Side-chain substitutions in a minibinder against a bacterial NADH-dependent flavin reductase

Target, NADH-dependent flavin reductase: MTLGLDWQQLRHCLGRFATGVTVVTCWLQGRPHGLTVNSFTSVSRQPPLVLVCIARSAKACDAMAGSPFVVNVLRASQRELALHFAGRPQPGLEIAWEPGKVAPRLAGCLAYIECLPWQSYDGGDHVLYLGEVIDFQYHGGEPLLFYGGYFLSLPAEETQLGGGLTQWLW

Starting minibinder: NDSEADKIRKELLEIHRSLLYQDMAPMLNAGELSKEDIAFPEQDIESFGEYLQELNPKELVRLKARYQGMYDAANQ

Predicted starting complex, target first:
């Protein structure tokens, strides 16, 4: 029994919360596999935990339960990778895989968060996966953003907030 | 102690290799992975070994517990 909510309006409402864009990568049957996800958040400092939400319909969903994975934070220039790993083929795109510490990762990303599976929870048509962060790397540059159902980039002259925020908000 | 840390690194590398080859096994048995396909998984195992050299003994013990848990789950 579902409530009488208008899903399209709820989706528009949820879209008011701007996010970055990630590709979660892991091994699947001996090949590197990735899935575009914007439902990423930091969770805990001690232990260092992050969260990603994976649709149960995704091939990687079962593999994520017991396998290491990498959260690849995408650059503004990596929109085609985001589309590819969201199931929208991009003709001529070459995927540059490289070894991570515990799982395969995508070359040239803005940041990498390398995780061991911590715990998972039922999230309806998704599974909530907590990952314990065991290594990370980040670089300068601009992120790929997701807002209102569209991929966007930062305006050219607004790359810092208030002269630099240097601490966690949580 | 260096000897204990090296023993743990060897055990971790062995577990990681086993898990990855278990993941590959259905495709290998079906003949659907080429020599080129195996090269990247082998690079991943080598990269993991390099990462283990960066860890102190306490980190190694903790990581081994996590990897042992993953191995046990995969083989139970």
């Amino acid at each position: 029994m579902t409530l009488g909510l208008d899903w399209q309006q709820l989706r528009h409402c949820l879209g008011r919360f701007a996010t970055g864009v990630t590709v979660v990568t892991c091994w699947l049957q001996g090949r590197p596999h990735g899935l575009t996800v914007n439902s990423f958040t930091s969770v805990s400092r001690q232990p260092p935990l992050v969260l990603v939400c994976i649709a149960r319909s995704a091939k990687a969903c079962d593999a994520m339960a017991g396998s290491p994975f990498v959260v690849n934070v995408l650059r503004a220039s990596q929109r085609e990778l985001a589309l590819h790993f969201a199931g929208r083929p991009q003709p001529g795109l070459e995927i540059a895989w490289e070894p991570g510490k515990v799982a395969p990762r995508l070359a040239g990303c803005l940041a990498y968060i390398e995780c061991l599976p911590w715990q998972s929870y039922d999230g309806g048509d998704h599974v909530l996966y907590l990952g314990e962060v065991i290594d990370f790397q980040y670089h300068g540059g601009e992120p790929l953003l997701f807002y209102g159902g569209y991929f966007l980039s930062l305006p050219a002259e607004e790359t810092q907030l208030g002269g630099g925020l240097t601490q966690w908000l949580w | 102690n260096d000897s204990e840390a090296d023993k743990i690194r060897k055990e971790l590398l062995e577990i990681h290799r086993s898990l990855l080859y278990q993941d590959m096994a259905p495709m290998l048995n079906a003949g659907e992975l080429s020599k080129e396909d195996i090269a990247f998984p082998e690079q991943d195992i080598e990269s993991f070994g390099e990462y283990l050299q960066e860890l102190n003994p306490k980190e190694l013990v903790r990581l081994k517990a996590r990897y042992q848990g993953m191995y046990d789950a995969a083989n139970q």

All structures and binding outcomes described here were predicted by computation, and none was measured.

1. The substitution Y51W, in helix 2 of the binder, improved predicted binding over the starting design. The tyrosine had lain against target K101, I134 and D135 and hydrogen-bonded to the I134 backbone. Tryptophan gave up that bond and D135 but reached target V102, suggesting that its larger ring suited this partly aliphatic patch. Elsewhere, binder Q43 met target P99, while binder S47, F48 and E54 lost their respective links to target G100, V102 and K101. This variant became the running best.

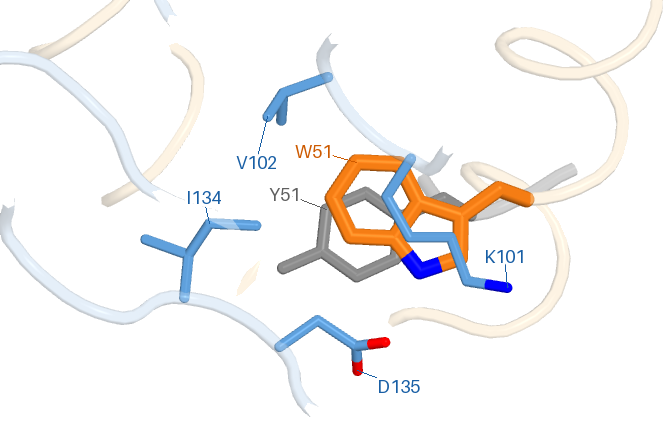
Y51W, with the old side chain in gray, the new one in orange, and target K101, V102, I134 and D135 in blue. Throughout, dashed lines are the polar contacts of just the one model drawn; only those that persist from model to model count as bonds in the text.

2. Predicted binding was greatly reduced by M70L in helix 3. Methionine had rested on target P68 and P117, whereas leucine found no stable partner. The binder also shifted on the target, separating its L33, Q43 and W51 from target R31, P99 and V102, respectively. The cost may therefore have reflected the altered pose as much as the local change. The substitution was not retained.

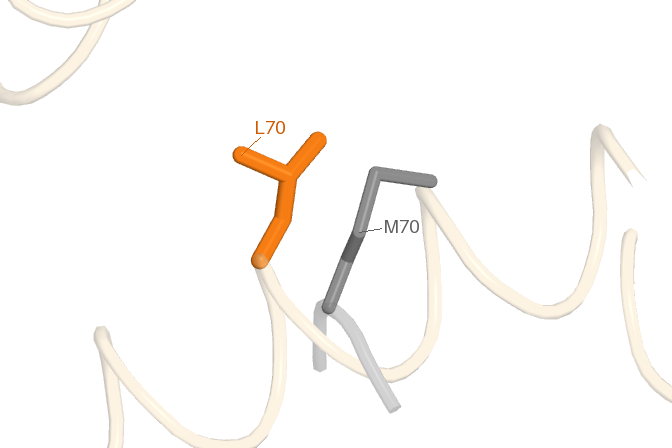
M70L, with the old binder superposed on the new pose and no target residue near enough to be drawn.

3. F40Y, in helix 2, also strongly reduced predicted binding and was discarded. Phenylalanine had nestled among target W27, P32, W97, E98, P99 and P104, but tyrosine kept only W27 and P32. This site, rich in tryptophan and proline, probably accommodated the added hydroxyl poorly. Binder S47 regained its hydrogen bond to the target G100 backbone, while binder L33 and Q43 lost their packing.

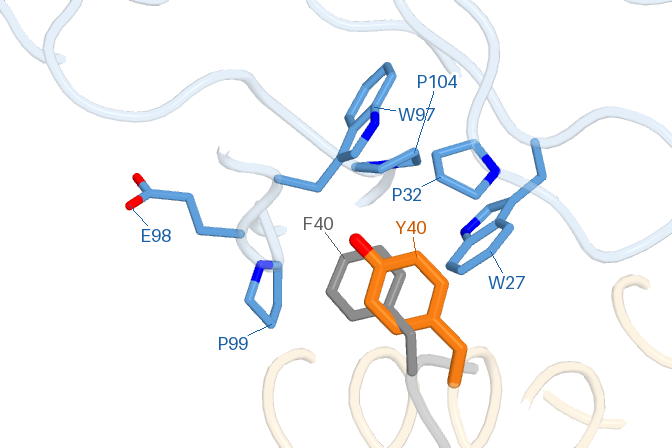
F40Y among target W27, P32, W97, E98, P99 and P104.

4. With M27A in helix 1, predicted binding was improved. Methionine had packed against Q29 in a target loop, which alanine only grazed, and no new contact appeared to explain the gain. A long, flexible nonpolar chain may simply have been of little use beside this polar residue. The variant, carrying both Y51W and M27A, became the running best.

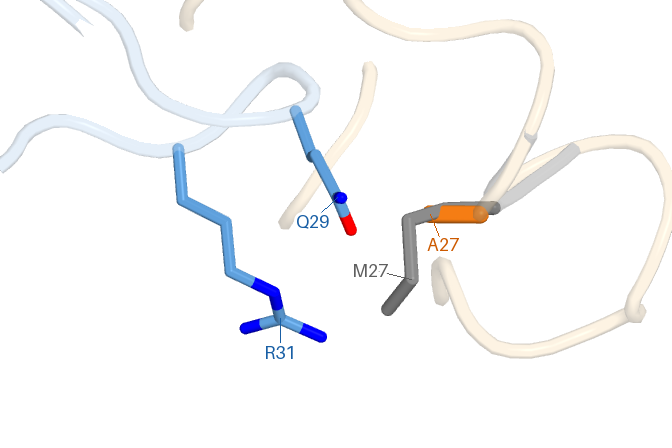
M27A beside target Q29 and R31.

5. When M70L was repeated on the new running best, predicted binding was essentially unchanged. This time leucine preserved the methionine's contacts with target P68 and P117, although binder W51 lost touch with target V102. Leucine could thus occupy the site, and its earlier effect seemed to depend on the background or the pose. Methionine was kept.

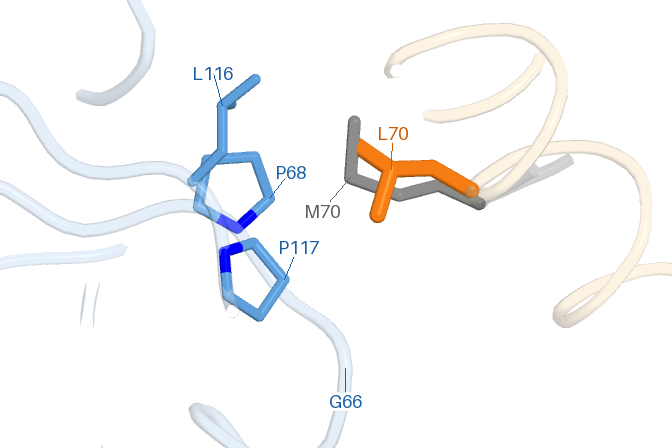
M70L near target G66, P68, L116 and P117.

6. R66T, in helix 3, reduced predicted binding. Arginine had lain along target L116, donated a hydrogen bond to the P117 backbone and formed a salt bridge with E132. Threonine retained only the L116 contact, presumably because a short, neutral side chain could neither reach the backbone nor pair with the carboxylate. Arginine stayed in place.

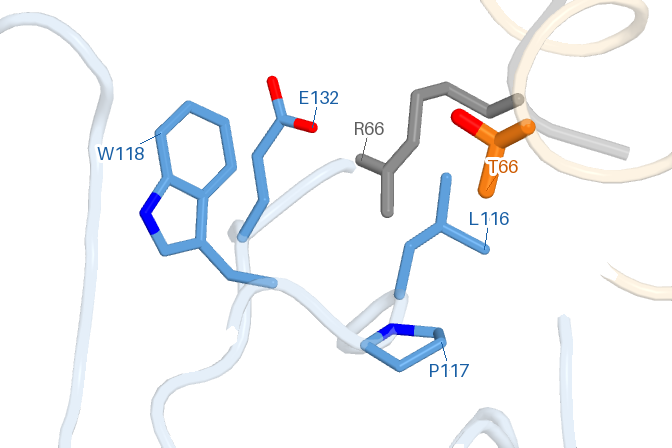
R66T with target L116, P117, W118 and E132.

7. Predicted binding was about the same after D37E in helix 2. Glutamate formed a salt bridge with target R31, as aspartate had, so the pairing appeared to tolerate an extra methylene group. The substitution was not carried forward.

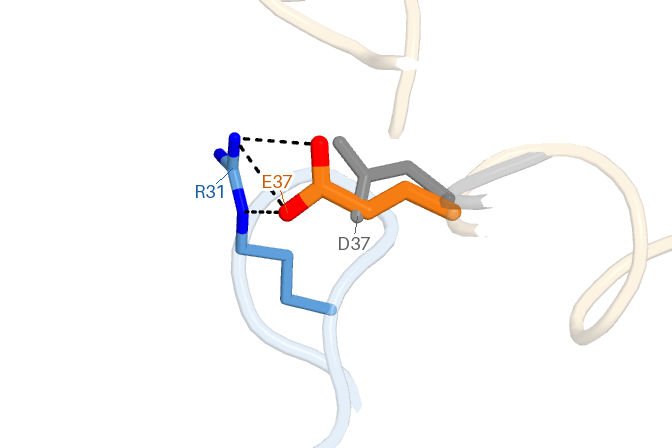
D37E beside target R31.

8. Q43L, in helix 2, sharply reduced predicted binding and was rejected. Glutamine had leaned on target P99, but the leucine variant could not be placed reliably on the target, leaving its contacts unknown. Leucine can ordinarily pack against proline, so the old contact alone did not explain a loss of this size.

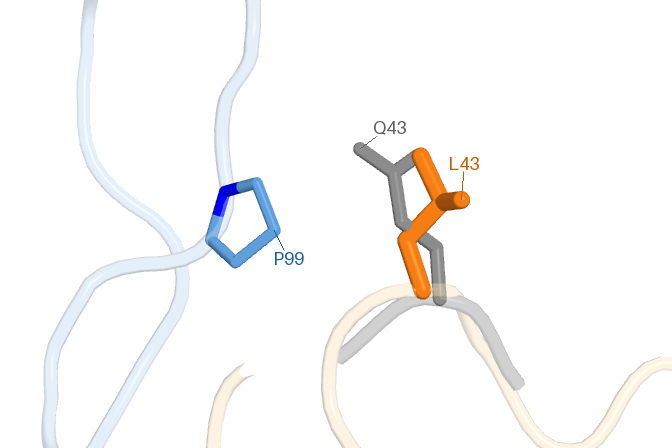
Q43L near target P99, with the variant superposed on the earlier design's pose.

9. A large reduction in predicted binding followed M70Y in helix 3. Methionine had spanned target P68 and P117, whereas tyrosine touched only P117. A rigid, bulky ring may have fitted the prolines less well than an aliphatic chain, although leucine had also failed to hold them in variant 2. The running best kept M70.

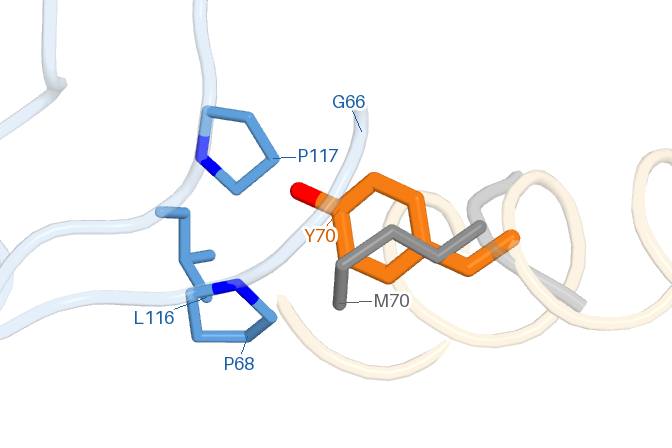
M70Y near target G66, P68, L116 and P117.

10. Predicted binding was much reduced by W51Q in helix 2. Tryptophan had covered target K101, V102 and I134, and with glutamine no dependable binding arrangement emerged. Since both tyrosine and tryptophan had engaged this patch, it probably called for a broad ring surface that a polar amide could not supply. Tryptophan was retained.

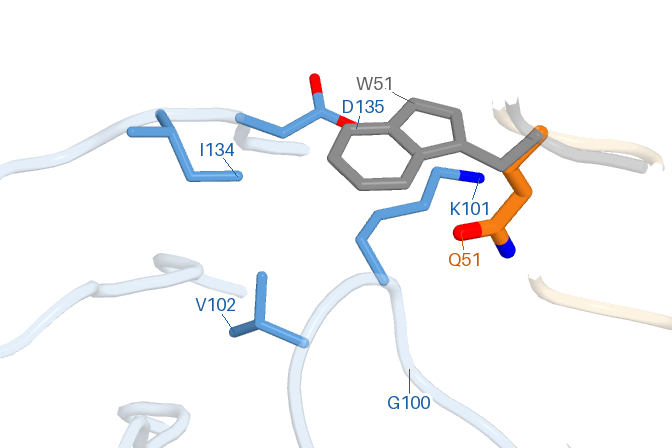
W51Q superposed on the earlier design's pose, with target G100, K101, V102, I134 and D135.

11. L33F, in the loop between binder helices 1 and 2, left predicted binding effectively unchanged. Phenylalanine maintained the leucine's contact with target R31 and extended to G30. The position seemed to have room for a larger hydrophobic group without profiting from it, and leucine remained.

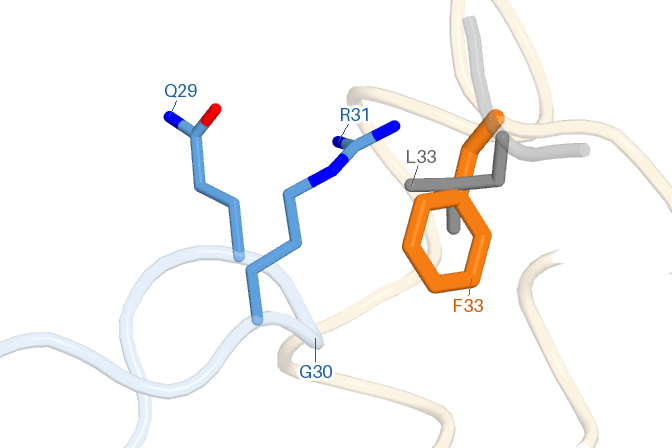
L33F beside target Q29, G30 and R31.

12. F40V, in helix 2, greatly reduced predicted binding and was not kept. Valine reached only target W27, losing the phenylalanine's contacts with P32, W97, E98, P99 and P104. Binder M24 and Q43 also parted from target G30 and P99, although binder S47 bonded to the target G100 backbone. Together with F40Y, this suggested a closely fitted site that valine underfilled and for which tyrosine was too long or too polar.

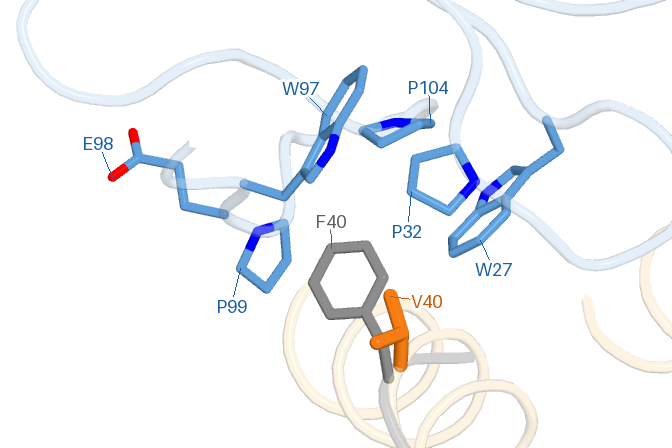
F40V among target W27, P32, W97, E98, P99 and P104.

13. With Y67V in helix 3, predicted binding was reduced. Tyrosine had rested against target L116, but valine made no persistent contact, probably because it was too short to cross the gap. Binder W51 also lost its contact with target V102. The variant was set aside.

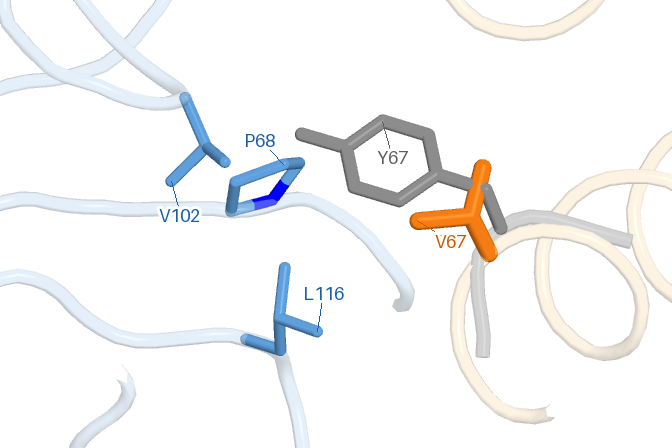
Y67V with target P68, V102 and L116.

14. L20W, in helix 1, caused a steep reduction in predicted binding. Leucine had packed against target W27, whereas the new tryptophan, despite its size, held no stable contact with the target. The bulky indole may have been unable to fit where leucine sat. The binder kept L20.

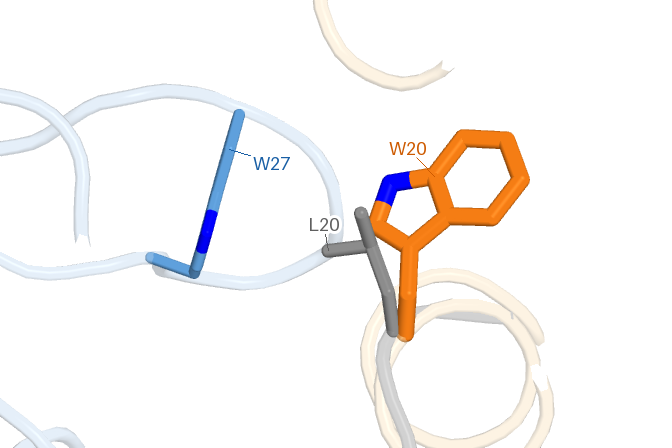
L20W near target W27.

15. Predicted binding was reduced by Y67I in helix 3. Unlike valine, isoleucine preserved the tyrosine's contact with target L116, yet binder W51 again lost target V102. Merely touching L116 thus appeared insufficient. The aromatic ring may have packed more fully, or the β-branching common to valine and isoleucine may have suited the helix poorly. Tyrosine was retained.

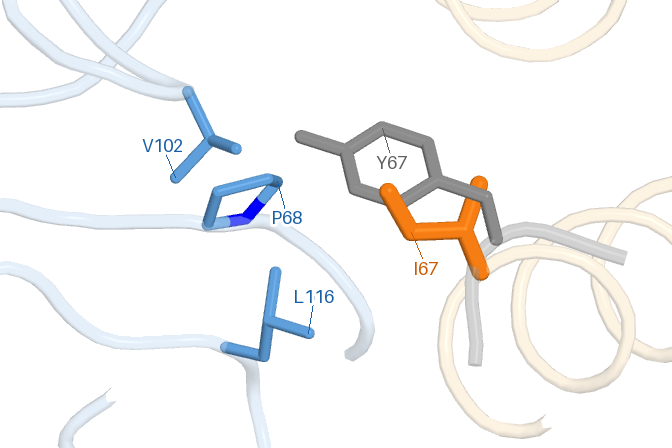
Y67I with target P68, V102 and L116.

16. D44E, in helix 2, left predicted binding nearly unchanged. Aspartate had touched only target W27, while glutamate also hydrogen-bonded to it and reached P99, V102 and A103. Binder S47 bonded to the target G100 backbone, binder F48 met target V102, binder W51 exchanged target V102 for D135, and binder Q43 left target P99. The additional contacts brought no evident net benefit, and the substitution was not adopted.

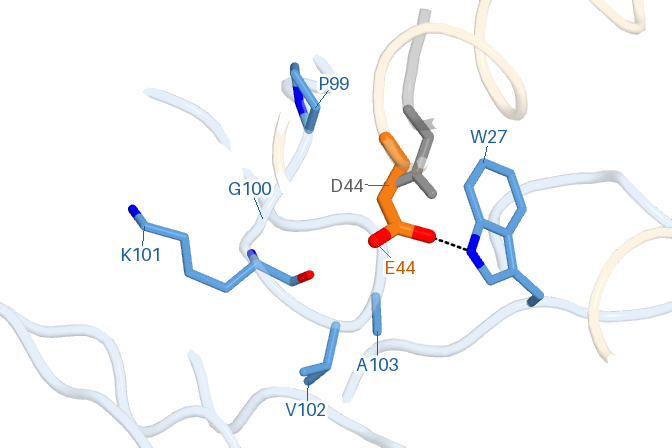
D44E with target W27, P99, G100, K101, V102 and A103.

17. D37I, in helix 2, reduced predicted binding and was dropped. The aspartate's salt bridge to target R31 disappeared, and isoleucine only brushed target G30 and R31. That arginine also lost its hydrogen bond to the backbone of binder E32 and its packing with binder L33. As glutamate had been tolerated, a negative charge here probably helped position R31 for its other interactions.

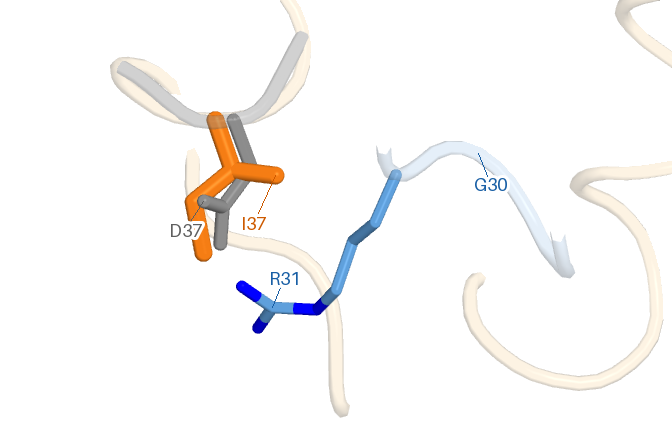
D37I beside target G30 and R31.

The best design overall was variant 4, which combined M27A with Y51W and showed greatly improved predicted binding relative to the start. Its sequence was: NDSEADKIRKELLEIHRSLLYQDMAPALNAGELSKEDIAFPEQDIESFGEWLQELNPKELVRLKARYQGMYDAANQ

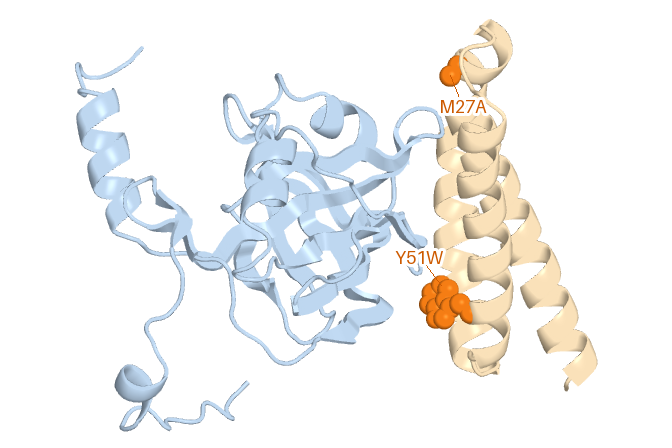
The final complex, with the target in pale blue, the binder in pale orange and the side chains that differ from the start as orange spheres.

Overall, the predictions favored a binder with well-fitted aromatic residues on helix 2. Phenylalanine at binder position 40 suited the site around target W27, P32, W97 and P99 far better than tyrosine or valine. At position 51, tryptophan over target K101, V102 and I134 was preferred to tyrosine, and glutamine was strongly disfavored. Supporting contacts came from binder L20 on target W27, binder Q43 on target P99, binder Y67 on target L116 and binder M70 on target P68 and P117. At binder position 27, the small alanine was preferred to methionine.

The predictions also favored complementary charges, with either acidic residue at binder position 37 facing target R31 and arginine at position 66 reaching target E132 and the P117 backbone. They argued against removing those charges, placing bulky rings at 20 or 70, putting leucine at 43 or using β-branched residues at 67. Leucine at 70 was at best neutral, and larger side chains at 33 and 44 added contacts without improving predicted binding.